A binder to this HPt domain-containing protein from the Terrabacteria group faced a mixed chemical surface. Its helices exposed leucine, isoleucine and tyrosine among acidic and basic side chains, and covering such nonpolar groups risks stripping water from their charged neighbours.

The target sequence was: MDRSYLEGNGVDVNAGLELLGDMDMYNETMGDFLEEINEKLPKLVEYKNNNDMPNYAIIVHSIKSDSKYLGFTKLAELAYNHEMKSKANDTSYVNANYDELQKEIDRIIKIIKEYLG

The starting design, an 84-residue helical minibinder, was: MLTKEELLKRIYRAARRNRFMIILRRILRRILRESKNLEEAIEKLKQVMRRFLAIFGDDDDDAEILFDAFDDIFDDIEDYYKNN

Backbone model:
Amino acid sequence: MDRSYLEGNGVDVNAGLELLGDMDMYNETMGDFLEEINEKLPKLVEYKNNNDMPNYAIIVHSIKSDSKYLGFTKLAELAYNHEMKSKANDTSYVNANYDELQKEIDRIIKIIKEYLG
Amino acid sequence: MLTKEELLKRIYRAARRNRFMIILRRILRRILRESKNLEEAIEKLKQVMRRFLAIFGDDDDDAEILFDAFDDIFDDIEDYYKNN
């Protein structure tokens, strides 16, 4: 797949390239995101279910940072909001808004898998 | 101080630091390939630094990691041109 596929799905590839410098680096970072999210998601769900807001905040911070590298603008915004609310120990926000975050993560995972083929 | 939670925090912060360093070192290799002299390389590296800080710099831990990383990289690039 080419970058127009990513852009058609709301990925800001230009923002990613301005930071990462070339498509080889961008694609490698995509692969790293995919491998790491498989490990992060179970922990994120566990921390949400246990109301472990400090550790939840750590995971969404890393998702936010990785999303900024790759131009996943919507995921970065959702992760930022979850980070701020979890640092404030706002379990009500996190639980009420987790499904939206999960849906965006699932959407991004599908996009990456199709893009990298 | 050394709780399970604190250990996990350190592991995640170290992983984030390592990702910054890997990315920045690859960018440095590109700068060295494309630059004709130290002055051009330093200007390109300053532009990269400004871009990274604009994106990550409002988080205090990220900013600290990036400042340390760029200090190391500036030293590395000066050493490269001194020896080449």

All structures here were computed, and the verdicts came from predictions about the interface, not from binding measurements. Each round mutated the reference, meaning the best binder so far.

Round 1 paired p.Arg26Lys with p.Asp62Tyr, and the design scored below the start. Binder Lys26 still lay against target Met25, but its salt bridge went to Asp32 instead of Glu28. In the binder's third helix, Tyr62 hydrogen-bonded to target Ser65, whereas the aspartate had bonded to His61. Binder Arg16 also lost its hydrogen bond to that histidine. Neither mutation could be blamed alone, and neither was kept.

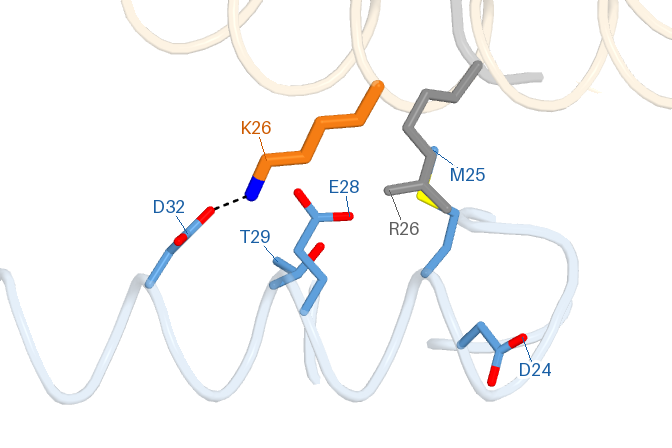
The p.Arg26Lys site, with the old side chain gray, the new one orange, and target residues including Met25, Glu28 and Asp32 blue. In every panel, a dashed line is a polar contact in that particular model; the description keeps to bonds found in a majority of the models.

Round 2 introduced p.Ile11Lys and p.Phe52Tyr, and predicted affinity rose sharply. In the binder's first helix, Ile11 had lacked a steady partner, while Lys11 formed a salt bridge with target Glu39, though near the like-charged Lys43. In the second helix, Tyr52 preserved the ring's packing against target Leu19 and Tyr69 and added a hydrogen bond to the Leu19 backbone. The hydroxyl plausibly anchored an already well-placed ring, but the two effects were not separated. This design became the reference.

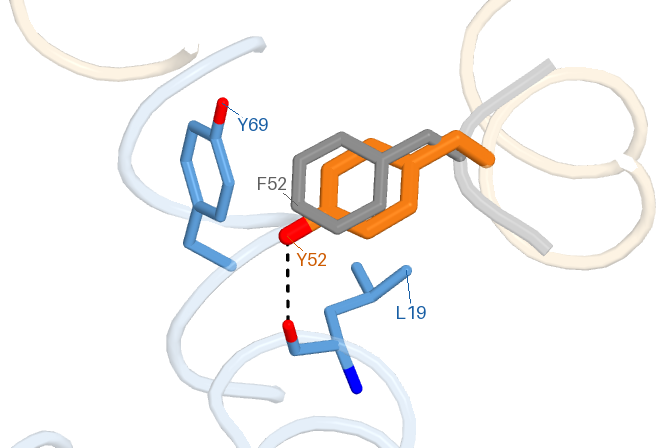
The p.Phe52Tyr site beside target Leu19 and Tyr69.

With p.Glu5Val and p.Tyr52Val in round 3, the modelled interface deteriorated greatly. Binder Val5 touched target Pro54 as the glutamate had. Binder Val52 still met target Leu19 but lost both the backbone hydrogen bond and the contact with Tyr69, suggesting that a short branched side chain could not span this patch. Both mutations were discarded.

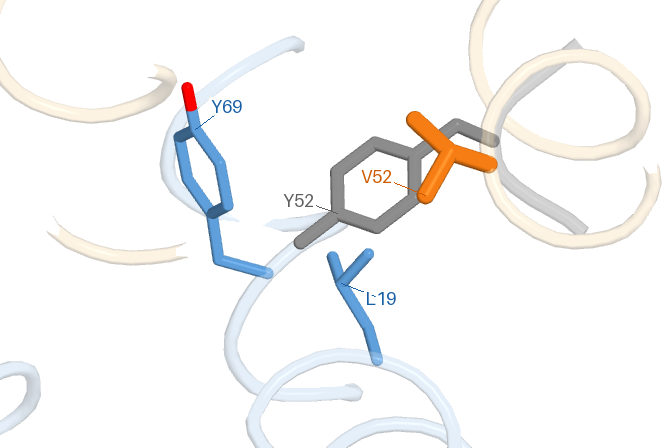
Target Leu19 and Tyr69 around p.Tyr52Val.

Round 4 tried p.Lys4Tyr and p.Glu5Lys, giving a design far less likely to bind, by the model. Binder Lys4 had only grazed target Asn55, and Tyr4 found no lasting partner. Binder Lys5 stayed against target Pro54, while binder Leu8 lost touch with target Ile59. These small changes did not explain so large a drop, and the reference stood.

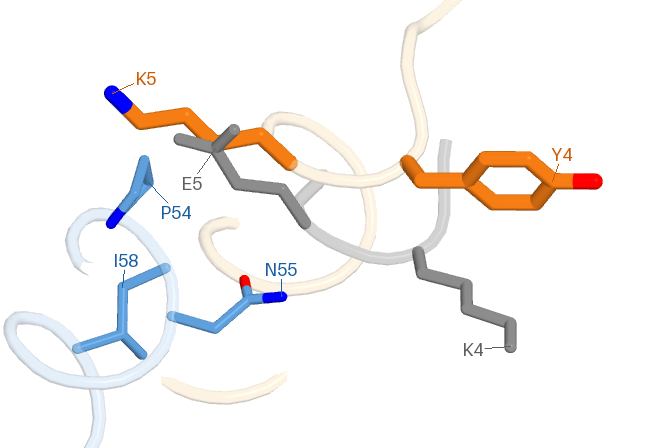
The p.Glu5Lys and p.Lys4Tyr sites near target Pro54, Asn55 and Ile58.

In round 5, p.Lys4Leu and p.Leu8Gln left predicted affinity about the same. Binder Leu4 made no steady contact. Binder Leu8 had nestled among target Tyr47, Asn55, Ile58 and Ile59, and Gln8 occupied the same place while hydrogen-bonding to Tyr47 and Asn55. Binder Asp59 also gained a salt bridge with target Lys87. The new bonds may have just repaid the cost of burying a polar amide. The pair was not adopted.

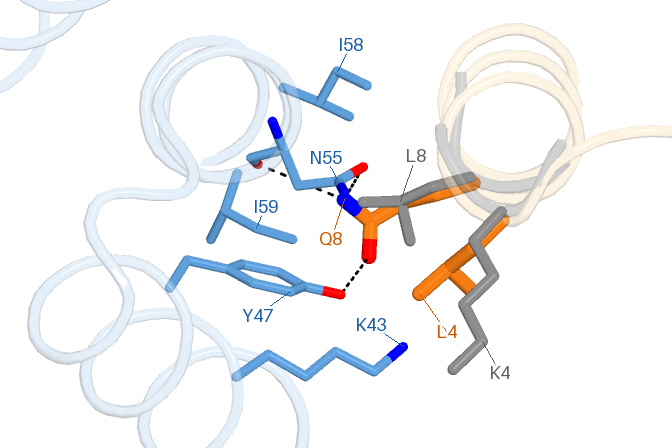
The p.Leu8Gln and p.Lys4Leu sites with target Tyr47, Asn55, Ile58 and Ile59.

Round 6 combined p.Leu8Phe with p.Ile23Leu, and the modelled interaction got much weaker. Binder Phe8 retained the leucine's neighbours, and binder Leu23, like the isoleucine, met target Leu20, Met25 and Tyr69. However, binder Tyr52 lost its packing against that same Tyr69. Altered side-chain shapes may have disturbed the fit nearby, and the reference was unchanged.

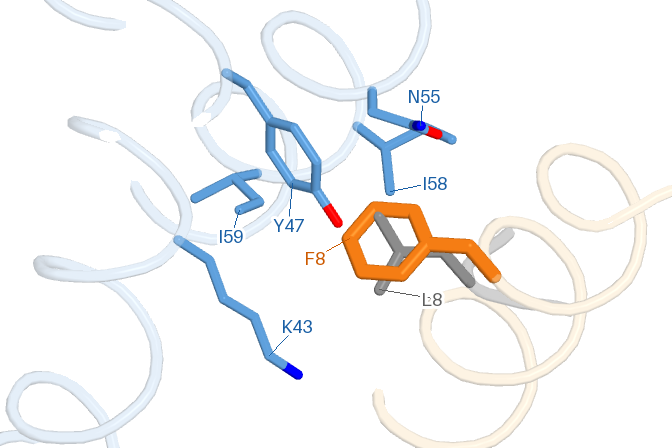
The p.Leu8Phe site among target Lys43, Tyr47, Asn55, Ile58 and Ile59.

Round 7 made p.Leu8Phe alone, which scored below the reference and was dropped. The ring reached target Lys43 as well as the leucine's partners, so touching more residues did not ensure a better fit. A rigid ring probably suited this hollow less well than a smaller, flexible chain. The milder loss than in round 6 implied that p.Ile23Leu had added harm there.

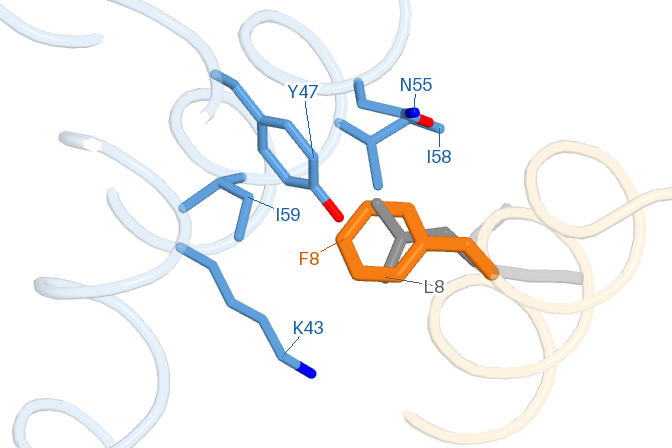
Target Lys43, Tyr47, Asn55, Ile58 and Ile59 surrounding p.Leu8Phe.

After p.Tyr12Trp and p.Ile55Trp in round 8, predicted affinity fell. Binder Tyr12 had rested against target Lys40, Ile58, Ile59 and Ser62, and the tryptophan exchanged the isoleucines for Glu36 and Glu39, presumably poorer company for a large hydrophobic ring. Binder Trp55 reached target Ala15 and kept its backbone hydrogen bond to Lys68, but no longer packed against that lysine. Binder Tyr52 again lost target Tyr69. Despite new salt bridges elsewhere, the pair was left behind.

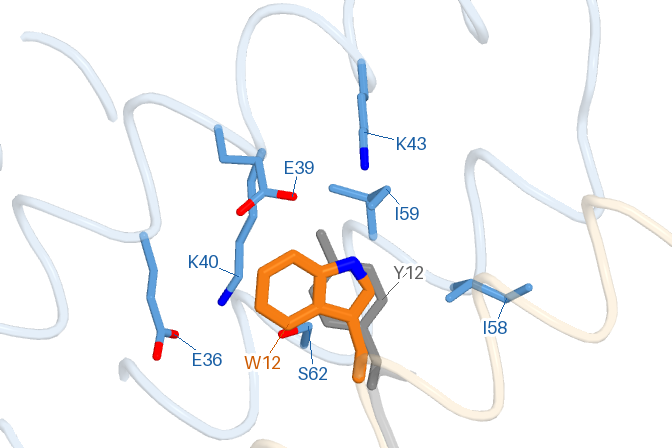
The p.Tyr12Trp site with target Glu36, Glu39, Lys40, Ile58, Ile59 and Ser62.

Round 9 made the single mutation p.Tyr12Glu, and the modelled interface improved. Binder Glu12 retained only target Ile58 from the tyrosine's partners, and binder Glu5 and Leu8 lost some packing, while binder Asp58 gained a salt bridge with target Lys68. An acid may have suited the nearby target lysines, but the contacts did not clearly explain the gain. Glu12 was carried forward in the new reference.

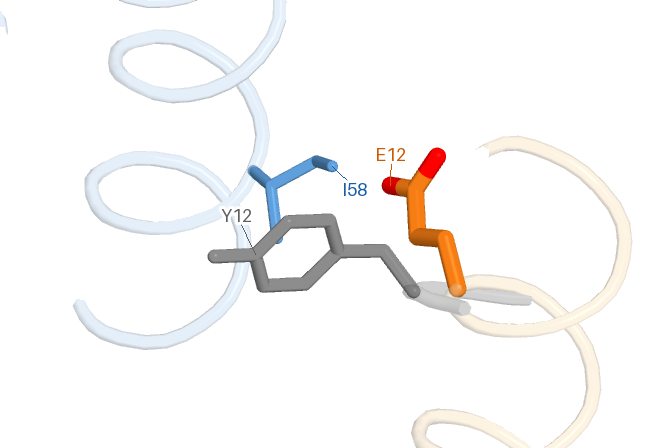
The p.Tyr12Glu site beside target Ile58, with the old binder laid onto the new pose.

Round 10 brought p.Glu12Asp and p.Phe56Lys, and the design scored far below the reference. The binder could not be placed reliably, so its new contacts were unknown. Binder Glu12 had touched target Ile58, and binder Phe56 had sat among target Leu19, Ser65, Lys68 and Tyr69. Replacing that ring with a positive charge beside a lysine was a plausible cause, although the shorter acid could have contributed. Neither was retained.

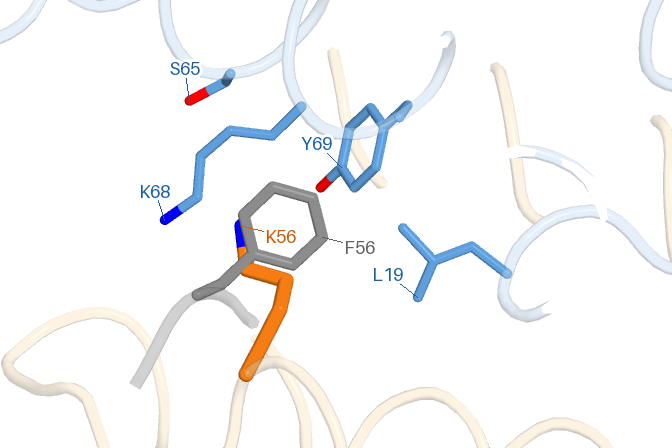
The p.Phe56Lys site with target Leu19, Ser65, Lys68 and Tyr69.

In round 11, p.Ile23Leu came with p.Arg51Trp, and predicted affinity fell steeply. Binder Leu23 again kept the isoleucine's partners. Binder Arg51 had lain against target Glu18 and hydrogen-bonded to its backbone, whereas Trp51 merely brushed Glu18 and Leu19. The salt bridge from binder Arg19 to target Asp66 also disappeared. Lost polar bonds and leucine's different branching could both have mattered, and the reference held.

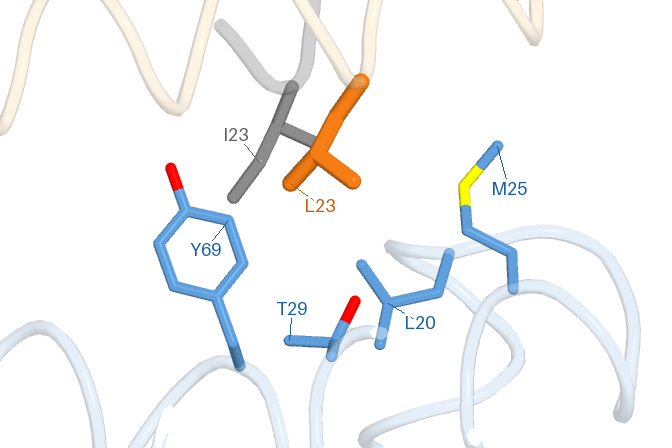
The p.Ile23Leu site facing target Leu20, Met25, Thr29 and Tyr69.

Round 12 tested p.Arg30Trp and p.Asp62Gln, and the modelled interaction weakened. Binder Trp30 spread from target Gly21 onto Asp22 and Met25, while binder Gln62 preserved the hydrogen bond to target His61. Meanwhile, binder Ile23 lost target Leu20 and Met25, and binder Ile55 lost its backbone bond to target Lys68. The bulky indole may have won its contacts at its neighbours' expense. Both mutations were set aside.

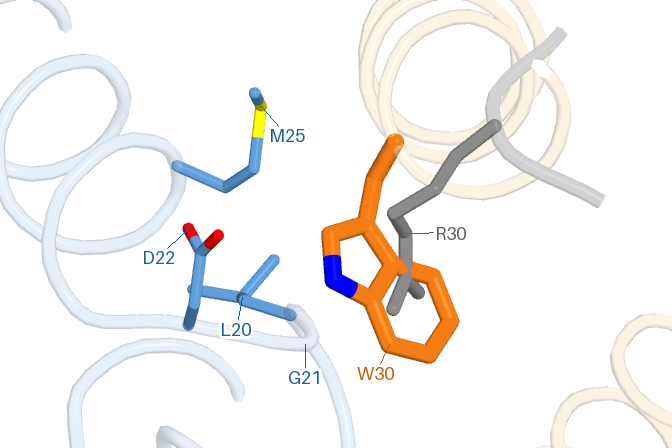
Target Leu20, Gly21, Asp22 and Met25 near p.Arg30Trp.

The round 13 mutations, p.Arg16His and p.Ile23Val, made the design less likely to bind, by the model. Binder Arg16 had packed against and hydrogen-bonded to target His61, but the shorter histidine made those contacts with target Tyr69. Binder Val23 kept target Leu20 and Met25 while losing Tyr69. Leaving His61 was one possible cost, and the reference remained in place.

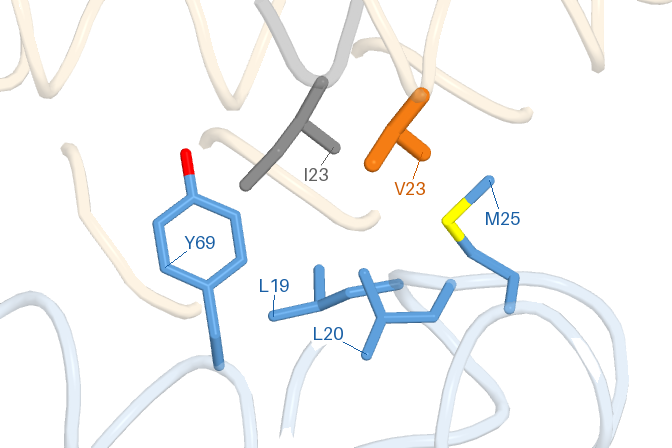
The p.Ile23Val site with target Leu19, Leu20, Met25 and Tyr69.

Round 14 introduced p.Ile22Lys, which scored about level with the reference. Binder Ile22 had made no steady contact, whereas the lysine lay against target Met25 and formed salt bridges with Glu28 and Asp32. The binder shifted, however, and its Arg26 lost target Glu28 while its Arg16 lost the hydrogen bond to target His61. Gains and losses apparently cancelled, and the lysine was not kept.

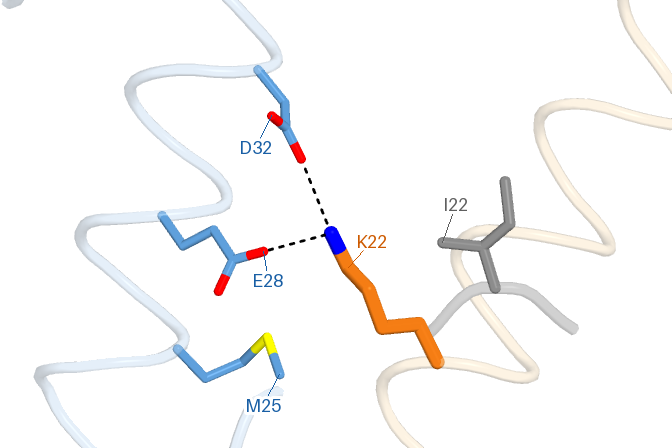
The p.Ile22Lys site opposite target Met25, Glu28 and Asp32.

With p.Arg26His and p.Arg30Leu in round 15, the modelled interaction got stronger. Binder His26 gave up the arginine's salt bridge to target Glu28, stayed against Met25, and both touched and hydrogen-bonded to Asp22 in the target's loop. Binder Leu30 kept the contact with target Gly21. Further along the helix, binder Glu5 and Leu8 recovered their packing, although binder Arg16 lost its hydrogen bond to target His61. Shorter side chains may have let the helix settle against the loop. Both mutations entered the reference, their contributions unresolved.

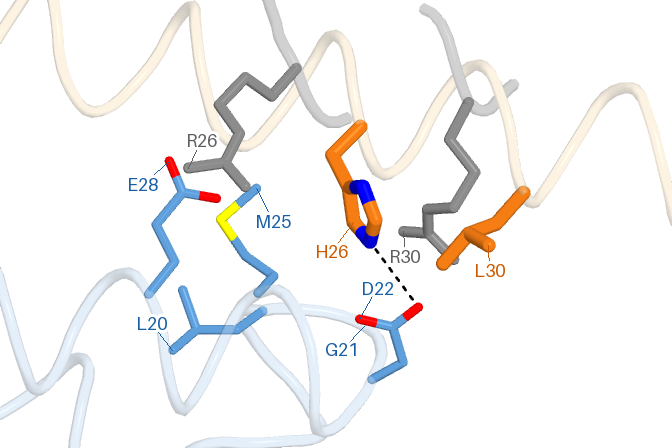
The p.Arg26His and p.Arg30Leu sites with target Gly21, Asp22, Met25 and Glu28.

Round 16 combined p.Ile23Val and p.Ile27Val, and predicted affinity hardly moved. Binder Val23 retained target Leu20 and Tyr69, while Val27 only skimmed the Leu20 that its predecessor had packed against. Binder Leu30 gained a contact with target Asp22. Trimming these side chains while preserving their branching seemed tolerable, which cast some suspicion on p.Arg16His in round 13. The reference kept its isoleucines.

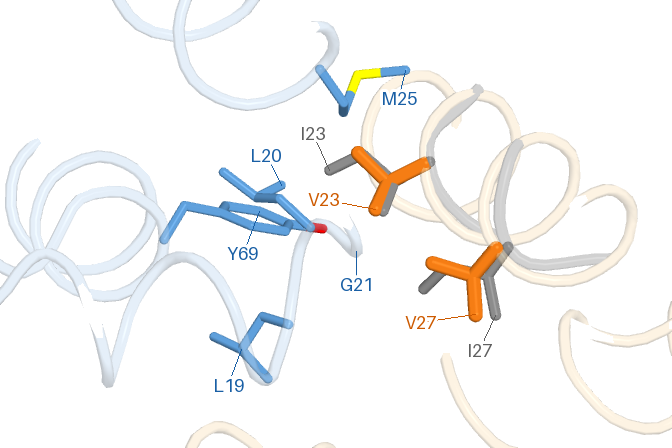
The p.Ile23Val and p.Ile27Val sites near target Leu19, Leu20, Gly21, Met25 and Tyr69.

Round 17 made p.Leu8Ala and p.Asp62Glu, and the modelled interface deteriorated. Binder Ala8 had no steady contact with the target hollow that leucine had filled. Binder Glu62 lay against target His61 but moved its hydrogen bond to Ser65, and binder Arg19 lost its salt bridge with target Asp32. The vacated hollow was a likely contributor, and the pair was rejected.

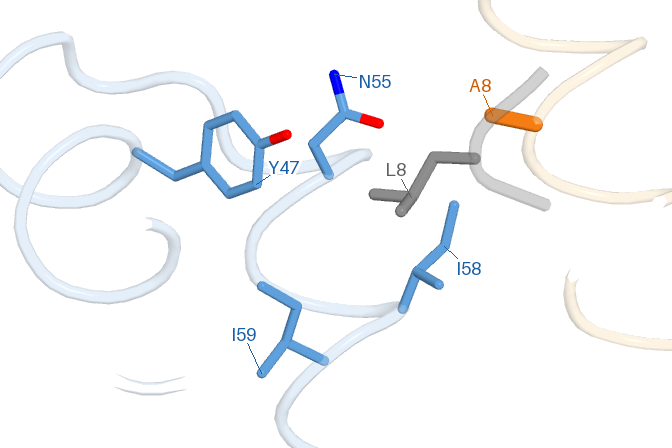
The p.Leu8Ala site with target Tyr47, Asn55, Ile58 and Ile59.

In round 18, a design carrying p.Leu8Tyr and p.Ile55Pro scored below the reference. Binder Tyr8 lost target Tyr47, while Pro55 preserved the contacts with target Leu19 and Lys68. Binder Glu12 lost a hydrogen bond to target Ser62, and binder Phe56 came away from target Leu19. A ring at binder position 8 may again have fitted poorly, and proline, lacking a backbone amide hydrogen, may have strained the second helix. Neither went forward.

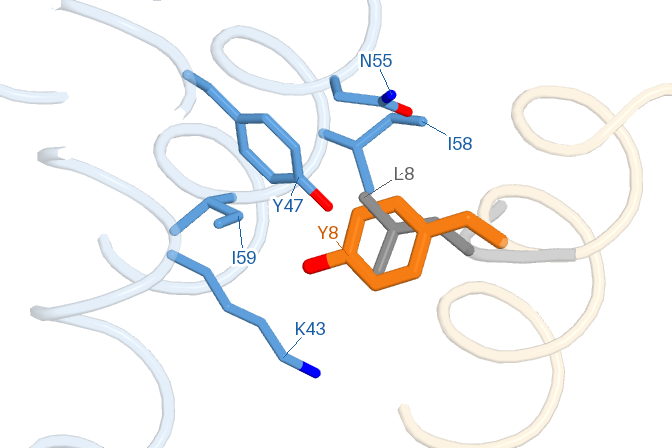
Target Lys43, Tyr47, Asn55, Ile58 and Ile59 around p.Leu8Tyr.

Round 19 joined p.Tyr52Val to p.Phe56Ser, and predicted affinity fell by a large margin. Binder Val52 retained only its packing against target Leu19, and Ser56 scarcely reached target Lys68 and Tyr69. Binder Ile55 lost its backbone bond to target Lys68 as well. Removing both rings probably left this nonpolar patch poorly covered, and the mutations were discarded.

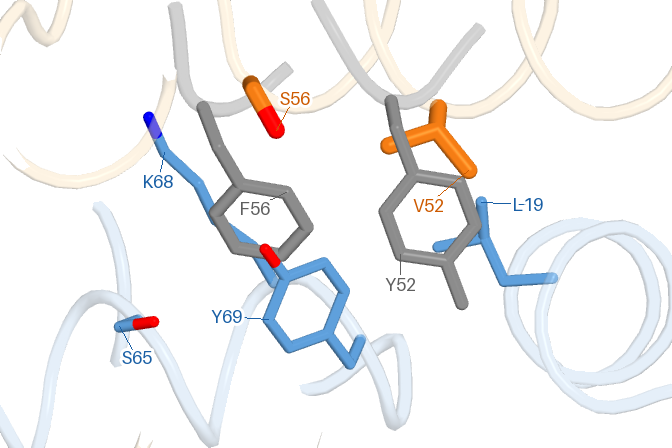
The p.Phe56Ser and p.Tyr52Val sites with target Leu19, Ser65, Lys68 and Tyr69.

The best design overall came from round 15 and scored far above the start. It carried p.Ile11Lys, p.Tyr12Glu, p.Arg26His, p.Arg30Leu and p.Phe52Tyr, and its interface was predicted with confidence.

Its sequence was: MLTKEELLKRKERAARRNRFMIILRHILRLILRESKNLEEAIEKLKQVMRRYLAIFGDDDDDAEILFDAFDDIFDDIEDYYKNN

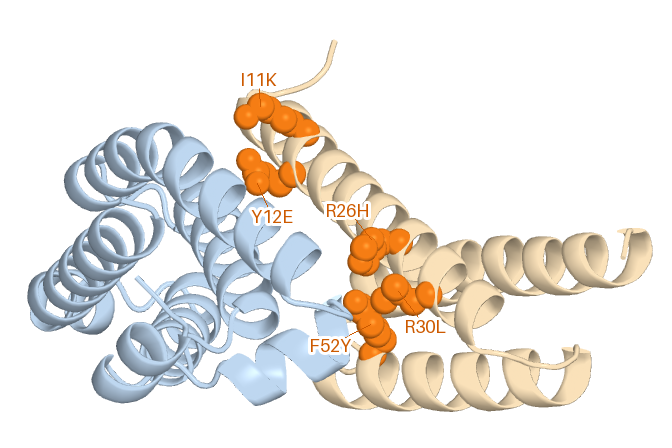
The whole final complex, with the target pale blue, the binder pale orange and side chains that differ from the start as orange spheres.

Taken together, the predictions favored a binder that covered target Leu19, Leu20 and Tyr69 with aromatic and branched nonpolar side chains. Binder Tyr52 and Phe56 lay at the heart of that cover, supported by Phe20, Ile23 and Ile55, with the Tyr52 hydroxyl available to bond to the target backbone. At the hollow lined by target Tyr47, Asn55, Ile58 and Ile59, they favored a medium-sized, flexible residue at binder position 8, either leucine or glutamine. Around these patches, the preferred design set binder Glu12 by target Ser62, binder Arg19 by target Asp32 and Glu36, binder Arg16 and Asp62 by target His61, and binder His26 and Leu30 against the target's Gly21–Asp22 loop.

The predictions argued against phenylalanine at binder position 8 and, less directly, leucine at 23. From paired mutations only, they also discouraged alanine or tyrosine at 8, loss of the rings at 52 and 56, and tryptophan at 12, 30, 51 or 55. On this surface they tended to favor side chains that fitted without disturbing their neighbours over extra bulk or extra salt bridges.